# Fitting a nanobody to a mixed surface

How can a binder cover exposed hydrophobic side chains while accommodating the charged and polar groups between them? That is the problem posed by this site on the nickel uptake substrate-specific transmembrane region from Caulifigura coniformis. All structures and binding effects here are model predictions, and experiments might show otherwise.

Target sequence: MGVNIPMQSAFRTRPGAAATLALAAFMIAGCSSEDPWKKNRPPVYTTTGIVEVDGRPIEGVTVLFQPVDADKGKPGTAVTDRNGAFTAQTFDPGDGLTEGTHRVSLSKTVMLDKQGNEVKEIREPGDAKETHMIAKKFGAFETSGIEVQIKSDGSNELETFKVTGR

Starting nanobody: QVQLVESGGGSVQAGGSLRLSCAASGSTISPYTVGWYRQAPGKQRELVAAINIVGITKYADFVKGRFTISRDNAKNTVYLQMNSLKPEDTAVYYCKALFTGYISGSGYYDYWGQGTQVTVSS

This is the structural model for those sequences.
Amino acid sequence: MGVNIPMQSAFRTRPGAAATLALAAFMIAGCSSEDPWKKNRPPVYTTTGIVEVDGRPIEGVTVLFQPVDADKGKPGTAVTDRNGAFTAQTFDPGDGLTEGTHRVSLSKTVMLDKQGNEVKEIREPGDAKETHMIAKKFGAFETSGIEVQIKSDGSNELETFKVTGR
Amino acid sequence: QVQLVESGGGSVQAGGSLRLSCAASGSTISPYTVGWYRQAPGKQRELVAAINIVGITKYADFVKGRFTISRDNAKNTVYLQMNSLKPEDTAVYYCKALFTGYISGSGYYDYWGQGTQVTVSS
Repeated sequence: MGVNIPMQSAFRTRPGAAATLALAAFMIAGCSSEDPWKKNRPPVYTTTGIVEVDGRPIEGVTVLFQPVDADKGKPGTAVTDRNGAFTAQTFDPGDGLTEGTHRVSLSKTVMLDKQGNEVKEIREPGDAKETHMIAKKFGAFETSGIEVQIKSDGSNELETFKVTGR
Repeated sequence: QVQLVESGGGSVQAGGSLRLSCAASGSTISPYTVGWYRQAPGKQRELVAAINIVGITKYADFVKGRFTISRDNAKNTVYLQMNSLKPEDTAVYYCKALFTGYISGSGYYDYWGQGTQVTVSS
């Protein structure tokens, strides 16, 4: 239902709330328009882990999971919390990863201003520089050296990813 | 596979505003960094703005604060709000989804939309 079309001019008259009861039948049509990305999802399995950078848990690390068998697996992602912990997702938050071997990459990019302070929003280009907080080799699947196996027989608690900083 | 469809282009007078949408289908957009690129006739395609999976943004120097990229994963859509448009902004605008942890650069599984025309009259 498209809400937020403001500029409907004031109505000269309106029926009471009872005039809206017919909308319930119309809402059934919404169920038949399911989003295409929800069809044919392979199973996913809960997956958790921890990232340490130079021995310290770090918040905001992006963890990417690339299936080795792209025909059967789907790419997954995670972002670490303040304890360096993550729960991976493929389709929905926290749903896990597809079974099989995944290559892993880890990265954390911050934008630093000219004074070295982190900025979250850049008002003008050039006011901040993209800075990599994890050694760049870990940010590519081909160079990270990290793979994980996701099993279909329960939840997967991955061994801690221990990587070096920049 | 992710399919991307841009919309919201059109003609506008200089100083005006447009909001472009990049709607994704086939897969969720949430694990992708999304960039907006533009290509004027006879020129190379150039990055305009990008937003990564955690919402960190980057803008080309020529944007100069006039454009804002945002994402709404629940609607599977990324937006480019373009204000204070100039004739130099006339181009076909494309969105691109890429699977990468960086806000810029190369990615894996690159997907492009077909583009939407933006024309800014002086």

Numbering is sequential along each chain, without an antibody scheme. Every edit is on the nanobody, and each candidate is compared with the working design, the best so far.

## The CDR3 loop

What follows from changing phenylalanine 99 to proline and serine 104 to leucine? Phe99 rests against target Leu64, Pro75, Thr77 and Phe141, while Ser104 hydrogen-bonds to target Glu130. Predicted affinity falls sharply, and no reliable pose emerges. Losing either the ring or the hydroxyl could be responsible.

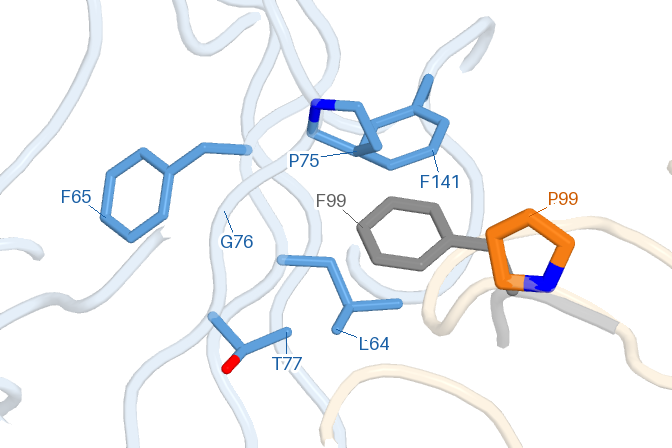
Phenylalanine 99 to proline, overlaid on the earlier pose near target Leu64 and Phe141, with the old side chain gray, the new orange and target residues blue. Here and below, any dashes link polar atoms that lie close in one sampled model; only those that persist from model to model count as bonds in the text.

How about phenylalanine 99 to tyrosine with glycine 101 to glutamine? Phe99 covers that largely hydrophobic patch, and the Gly101 backbone hydrogen-bonds to target Ser107. This candidate is predicted to bind far worse, with its placement uncertain. A buried hydroxyl or crowding at 101 might explain it.

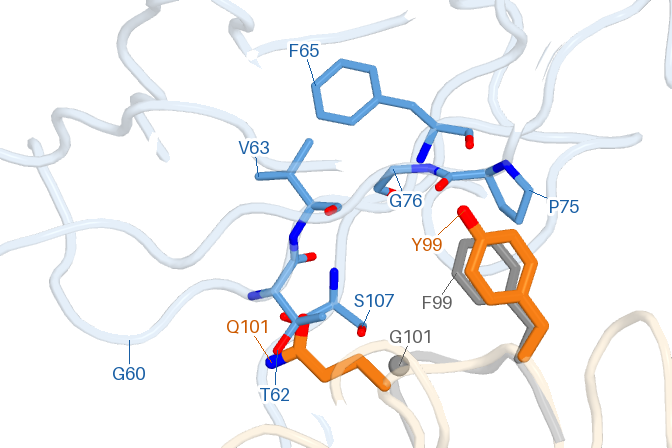
Phenylalanine 99 to tyrosine and glycine 101 to glutamine, overlaid on the earlier pose near target Phe65 and Ser107.

What do tyrosine 102 to valine and tyrosine 108 to serine do? Tyr102 meets target Ser107, His132 and Gly139; Tyr108 lies against target Phe141 and Glu142, hydrogen-bonding to the latter. Predicted affinity falls steeply, leaving no dependable pose. Removing both rings probably sacrifices too much contact surface.

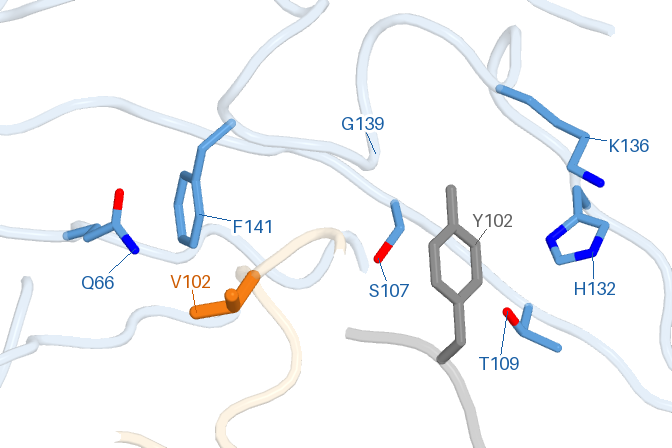
Tyrosine 102 to valine, overlaid on the earlier pose near target Ser107, His132 and Gly139.

And tyrosine 102 to tryptophan, at the same spot beside target Ser107, His132 and Gly139? Predicted affinity rises, and this becomes the working design. Trp102 keeps the histidine and glycine contacts and trades the serine for target Lys136, although binder Ser104 loses its bond to target Glu130. The broader indole plausibly covers the lysine's hydrocarbon stem better.

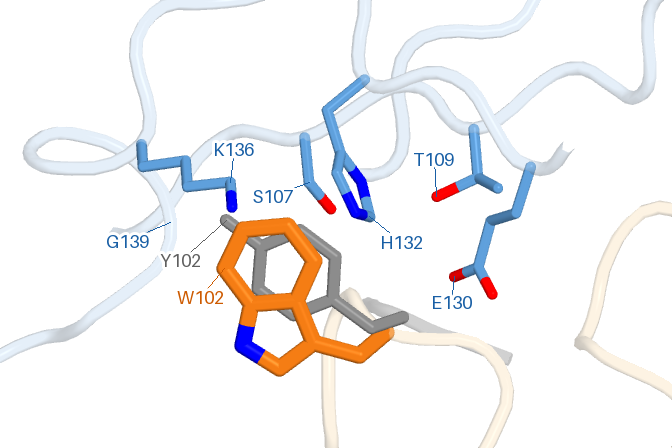
Tyrosine 102 to tryptophan, with target His132, Lys136 and Gly139.

Does aspartate 110 to glutamate matter, given that Asp110 has no lasting target contact? The candidate is predicted to bind worse. Glu110 makes no lasting contact either, so the contacts offer no explanation.

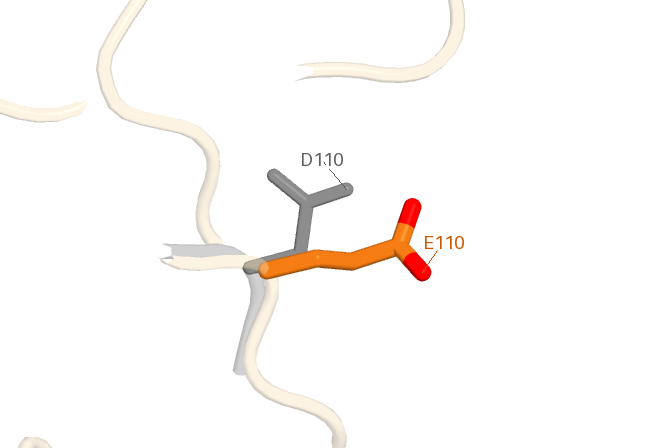
Aspartate 110 to glutamate, with no target residue close enough to draw.

## CDR3 and the neighboring loops

Where do tyrosine 59 to asparagine and phenylalanine 99 to histidine lead? Tyr59, in CDR2, grazes target Ile122, while Phe99 contacts target Leu64, Phe65, Pro75, Thr77 and Phe141. Predicted affinity falls a long way, and the pose is unreliable. A polar imidazole may suit the hydrophobic patch poorly, though Asn59 could contribute.

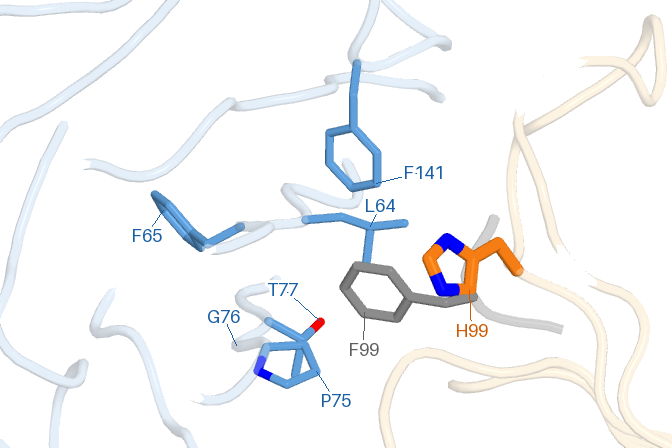
Phenylalanine 99 to histidine, near target Leu64, Phe65 and Phe141.

What comes of isoleucine 103 to leucine plus tyrosine 108 to phenylalanine? Ile103 touches target Glu130, and Tyr108 both contacts and hydrogen-bonds to target Phe141 and Glu142. The pair is predicted to bind better, and both edits are carried forward. In a shifted pose, Leu103 reaches target Thr109 and Met111 and bonds to Glu130 through its backbone, while Phe108 sits against target Gln66 and Phe141. Added packing may outweigh several lost hydrogen bonds, but neither edit can be credited alone.

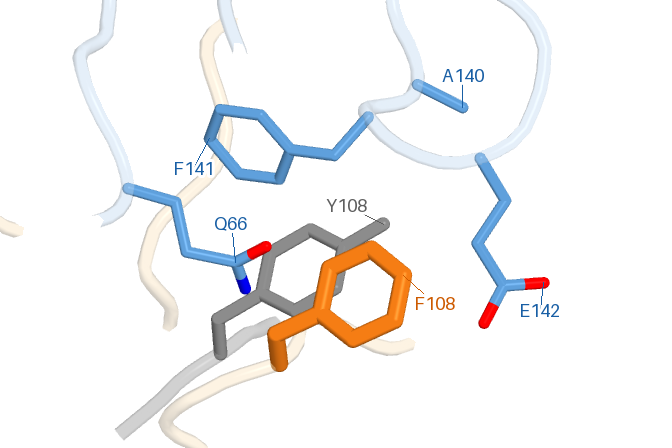
Tyrosine 108 to phenylalanine, with target Gln66, Phe141 and Glu142.

What about serine 27 to threonine with leucine 103 to valine? Ser27, in CDR1, brushes target Trp37, and Leu103 spans target Thr109, Met111 and Glu130. Predicted affinity falls. The pose moves, Thr27 finds no steady partner, and Val103 retains only packing against Glu130, without the backbone bond. Valine may be too short, although its effect is not isolated.

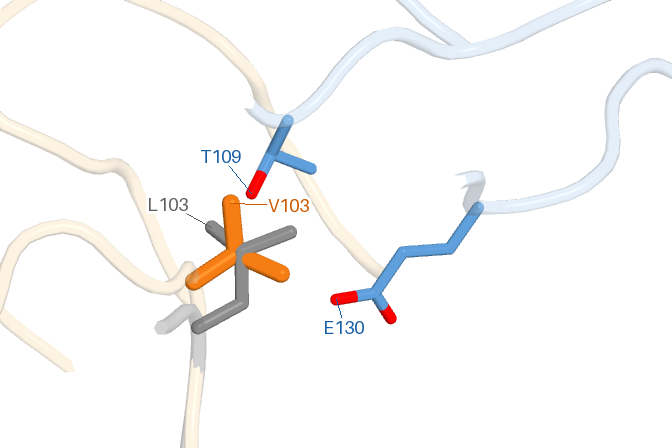
Leucine 103 to valine by target Thr109 and Glu130, with the old binder overlaid on the new pose.

How does aspartate 110 to glutamate fare in the present working design, where Asp110 still lacks a steady partner? Predicted affinity is essentially unchanged, and the edit is not kept. The pose shifts, but Glu110 gains no lasting contact.

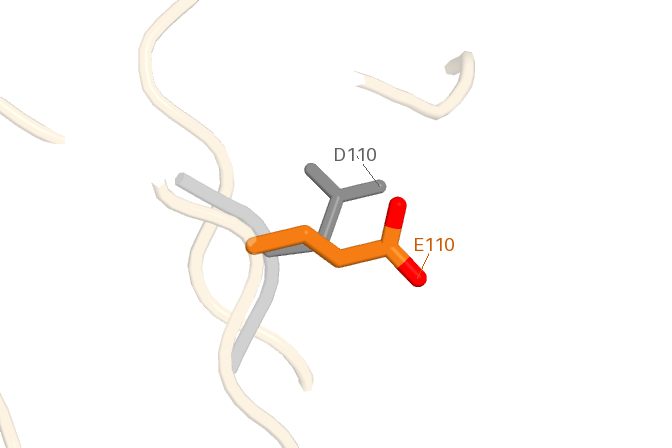
Aspartate 110 to glutamate, with no target residue within drawing range.

What results from phenylalanine 99 to arginine and tryptophan 102 to tyrosine? Phe99 lies on target Leu64, Phe65, Gln66, Pro75 and Phe141; Trp102 covers target His132, Lys136 and Gly139. The candidate is predicted to bind much worse and has no trustworthy pose. Tyr102 allowed a defined pose in the starting design, so a charge in the hydrophobic patch is the likelier cause.

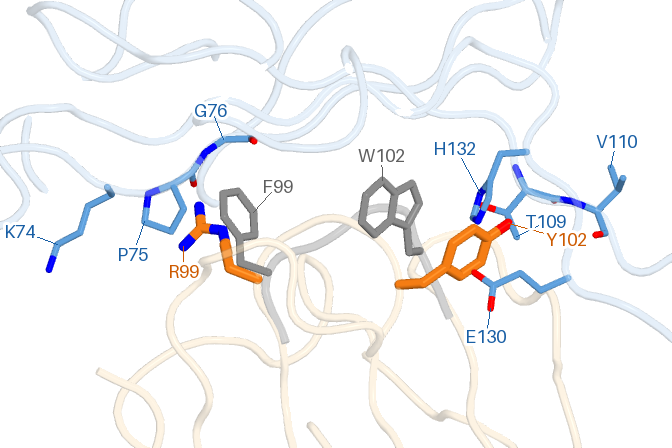
Phenylalanine 99 to arginine and tryptophan 102 to tyrosine, overlaid on the earlier pose near target Pro75 and His132.

What happens with tyrosine 109 to tryptophan and aspartate 110 to glutamate? Tyr109 only skims target Pro67 and Ala70, and Asp110 has no steady contact. Predicted affinity rises, and both edits join the working design. The pose adjusts, with Trp109 settling against target Gln66, Pro67, Ala70 and Pro75. Since Glu110 remains unengaged and was neutral alone, the gain probably comes from the indole, whose flat face suits proline rings.

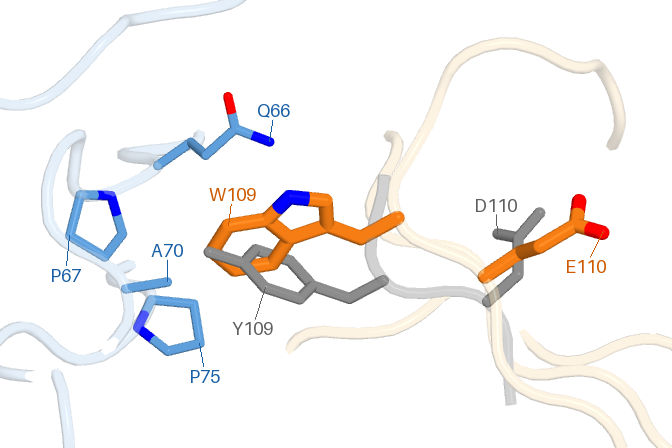
Tyrosine 109 to tryptophan and aspartate 110 to glutamate, with target Gln66, Pro67, Ala70 and Pro75.

How do serine 27 to tyrosine and glycine 107 to lysine fare, when neither original residue holds a target contact? A large fall in predicted affinity follows, with no reliable placement. Lost contacts cannot account for it, but either larger residue might disturb its loop.

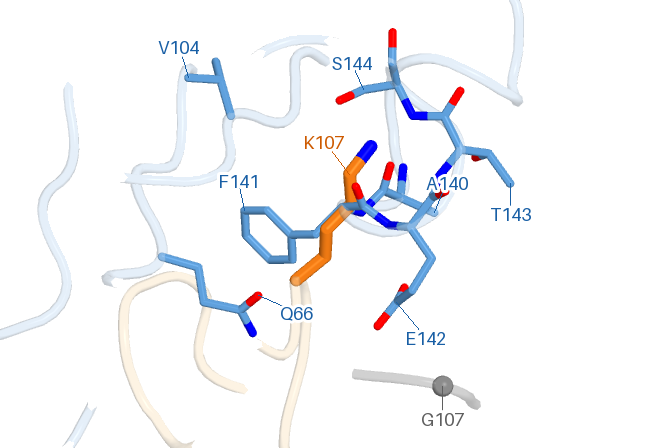
Glycine 107 to lysine, overlaid on the earlier pose near target Phe141 and Glu142.

What is the effect of threonine 100 to asparagine with leucine 103 to histidine? Thr100 lightly touches target Leu64 and Gly139, while Leu103 contacts target Thr109 and Glu130, bonding to the latter through its backbone. The pair is predicted to bind far worse, and its pose is unresolved. More polar side chains may be costly to bury here.

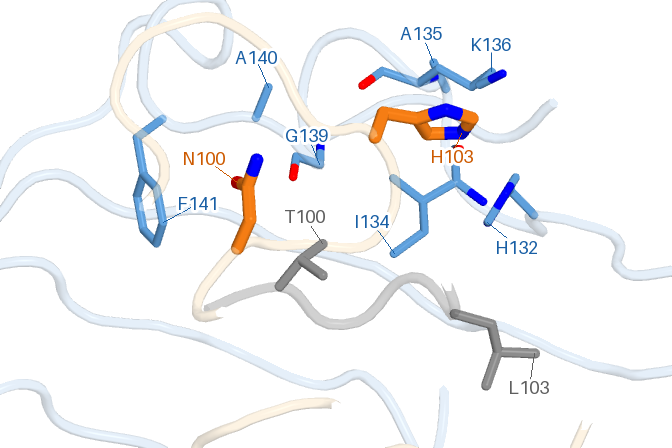
Threonine 100 to asparagine and leucine 103 to histidine, overlaid on the earlier pose near target His132 and Gly139.

And lysine 58 to valine with glycine 101 to arginine? Lys58 leans on target Met111 and forms a salt bridge with target Glu130; the Gly101 backbone now bonds to target Thr109. Predicted affinity falls heavily, without a credible pose. Valine cannot form the salt bridge, and arginine may crowd the close backbone approach.

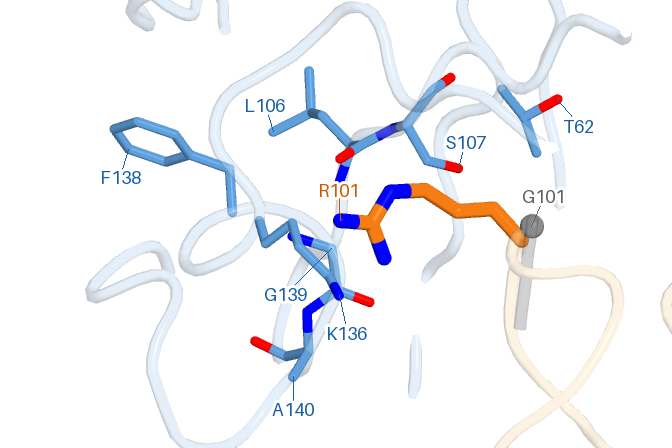
Glycine 101 to arginine, overlaid on the earlier pose near target Ser107 and Lys136.

## CDR1 and the edge of the interface

What does serine 27 to proline do, with Ser27 making no persistent contact? It is predicted to bind worse. Pro27 is also unengaged, while binder Lys58 loses target Met111 and binder Leu103 loses its backbone bond to target Glu130. A stiffer CDR1 might subtly alter how the nanobody sits.

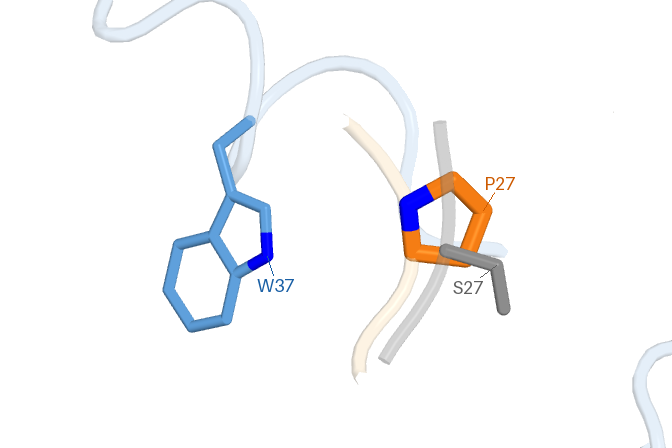
Serine 27 to proline, near target Trp37.

What follows from glycine 26 to tyrosine and threonine 28 to leucine? Gly26 grazes target Trp37, and Thr28 rests on it. Predicted affinity falls sharply. The nanobody takes a different pose, with Tyr26 lacking a steady partner and Leu28 against target Glu130. The added bulk may not fit the original arrangement.

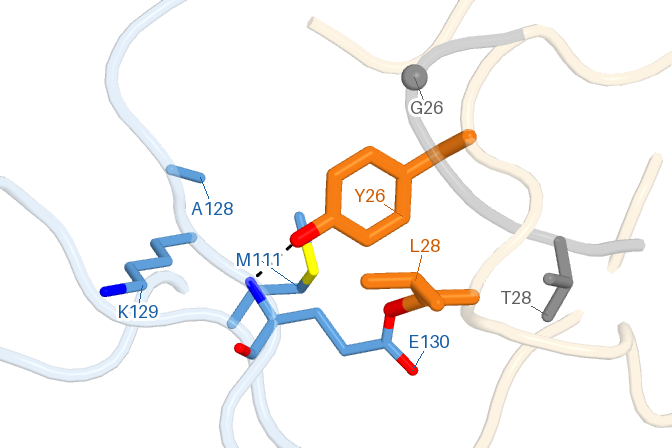
Glycine 26 to tyrosine and threonine 28 to leucine near target Met111 and Glu130, with the old binder overlaid on the new pose.

How does serine 27 to phenylalanine compare, again replacing a residue with no steady partner? This candidate is predicted to bind worse. The ring gains no lasting contact, even with nearby target Trp37, and the contacts leave the decline unexplained.

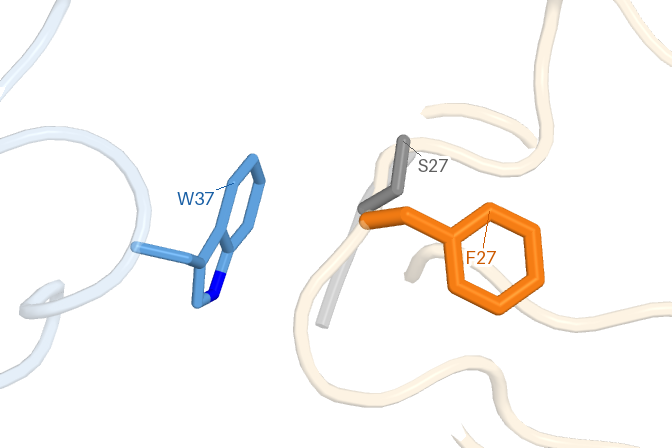
Serine 27 to phenylalanine, near target Trp37.

What about glycine 107 to asparagine, where Gly107 holds no target contact? Predicted affinity falls greatly. Asn107 stays unengaged, but the pose shifts: CDR1 gains contacts with target Lys74, Thr90 and Phe91, while binder Val54, Lys58 and Gly101 lose theirs with target Val79, Met111 and Thr109, respectively. Glycine may permit a CDR3 bend that other residues resist.

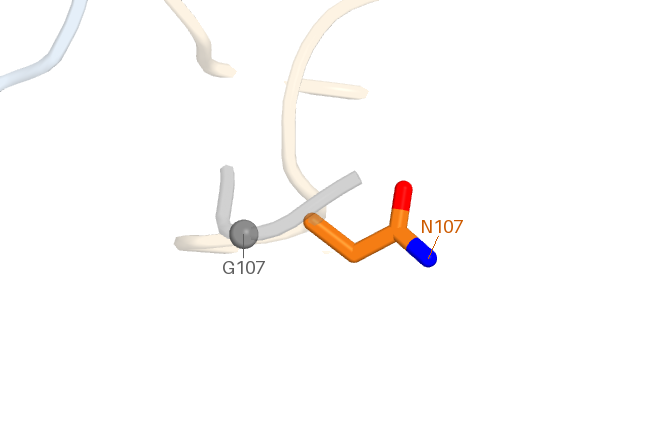
Glycine 107 to asparagine, with no target residue near enough to draw.

## What the target asks of a binder

The best design carries Trp102, Leu103, Phe108, Trp109 and Glu110. It has a confidently modelled interface and is predicted to bind far better than the starting nanobody.

Its sequence: QVQLVESGGGSVQAGGSLRLSCAASGSTISPYTVGWYRQAPGKQRELVAAINIVGITKYADFVKGRFTISRDNAKNTVYLQMNSLKPEDTAVYYCKALFTGWLSGSGFWEYWGQGTQVTVSS

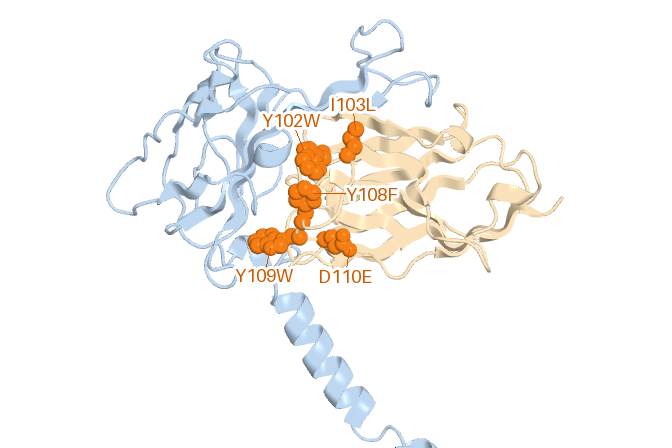
The final complex, with the target pale blue, the binder pale orange and the changed side chains as orange spheres.

The predictions favor an aromatic-rich CDR3. Phe99 covers the patch around target Leu64 and Phe141, Trp102 lies against target His132 and Lys136, Phe108 meets target Ala140 and Phe141, and Trp109 reaches target Pro67 and Pro75. Leucine suits position 103, with backbone bonds from binder 101 and 103 to target Thr109 and Glu130, respectively.

Outside CDR3, the favored design keeps Lys58 paired with target Glu130, Ile53 on target Thr62 and Thr77, Val54 on target Val79, Tyr59 on target Ile122 and Pro125, and Thr28 on target Trp37. Glu110 shows no benefit of its own.

The predictions disfavor replacing binder Phe99 or Gly101 and shortening Leu103 or making it polar, though that evidence comes from paired edits. They also argue against replacing Gly107 or adding bulk or rigidity at CDR1 positions 26 to 28, where even a residue without a target contact can matter.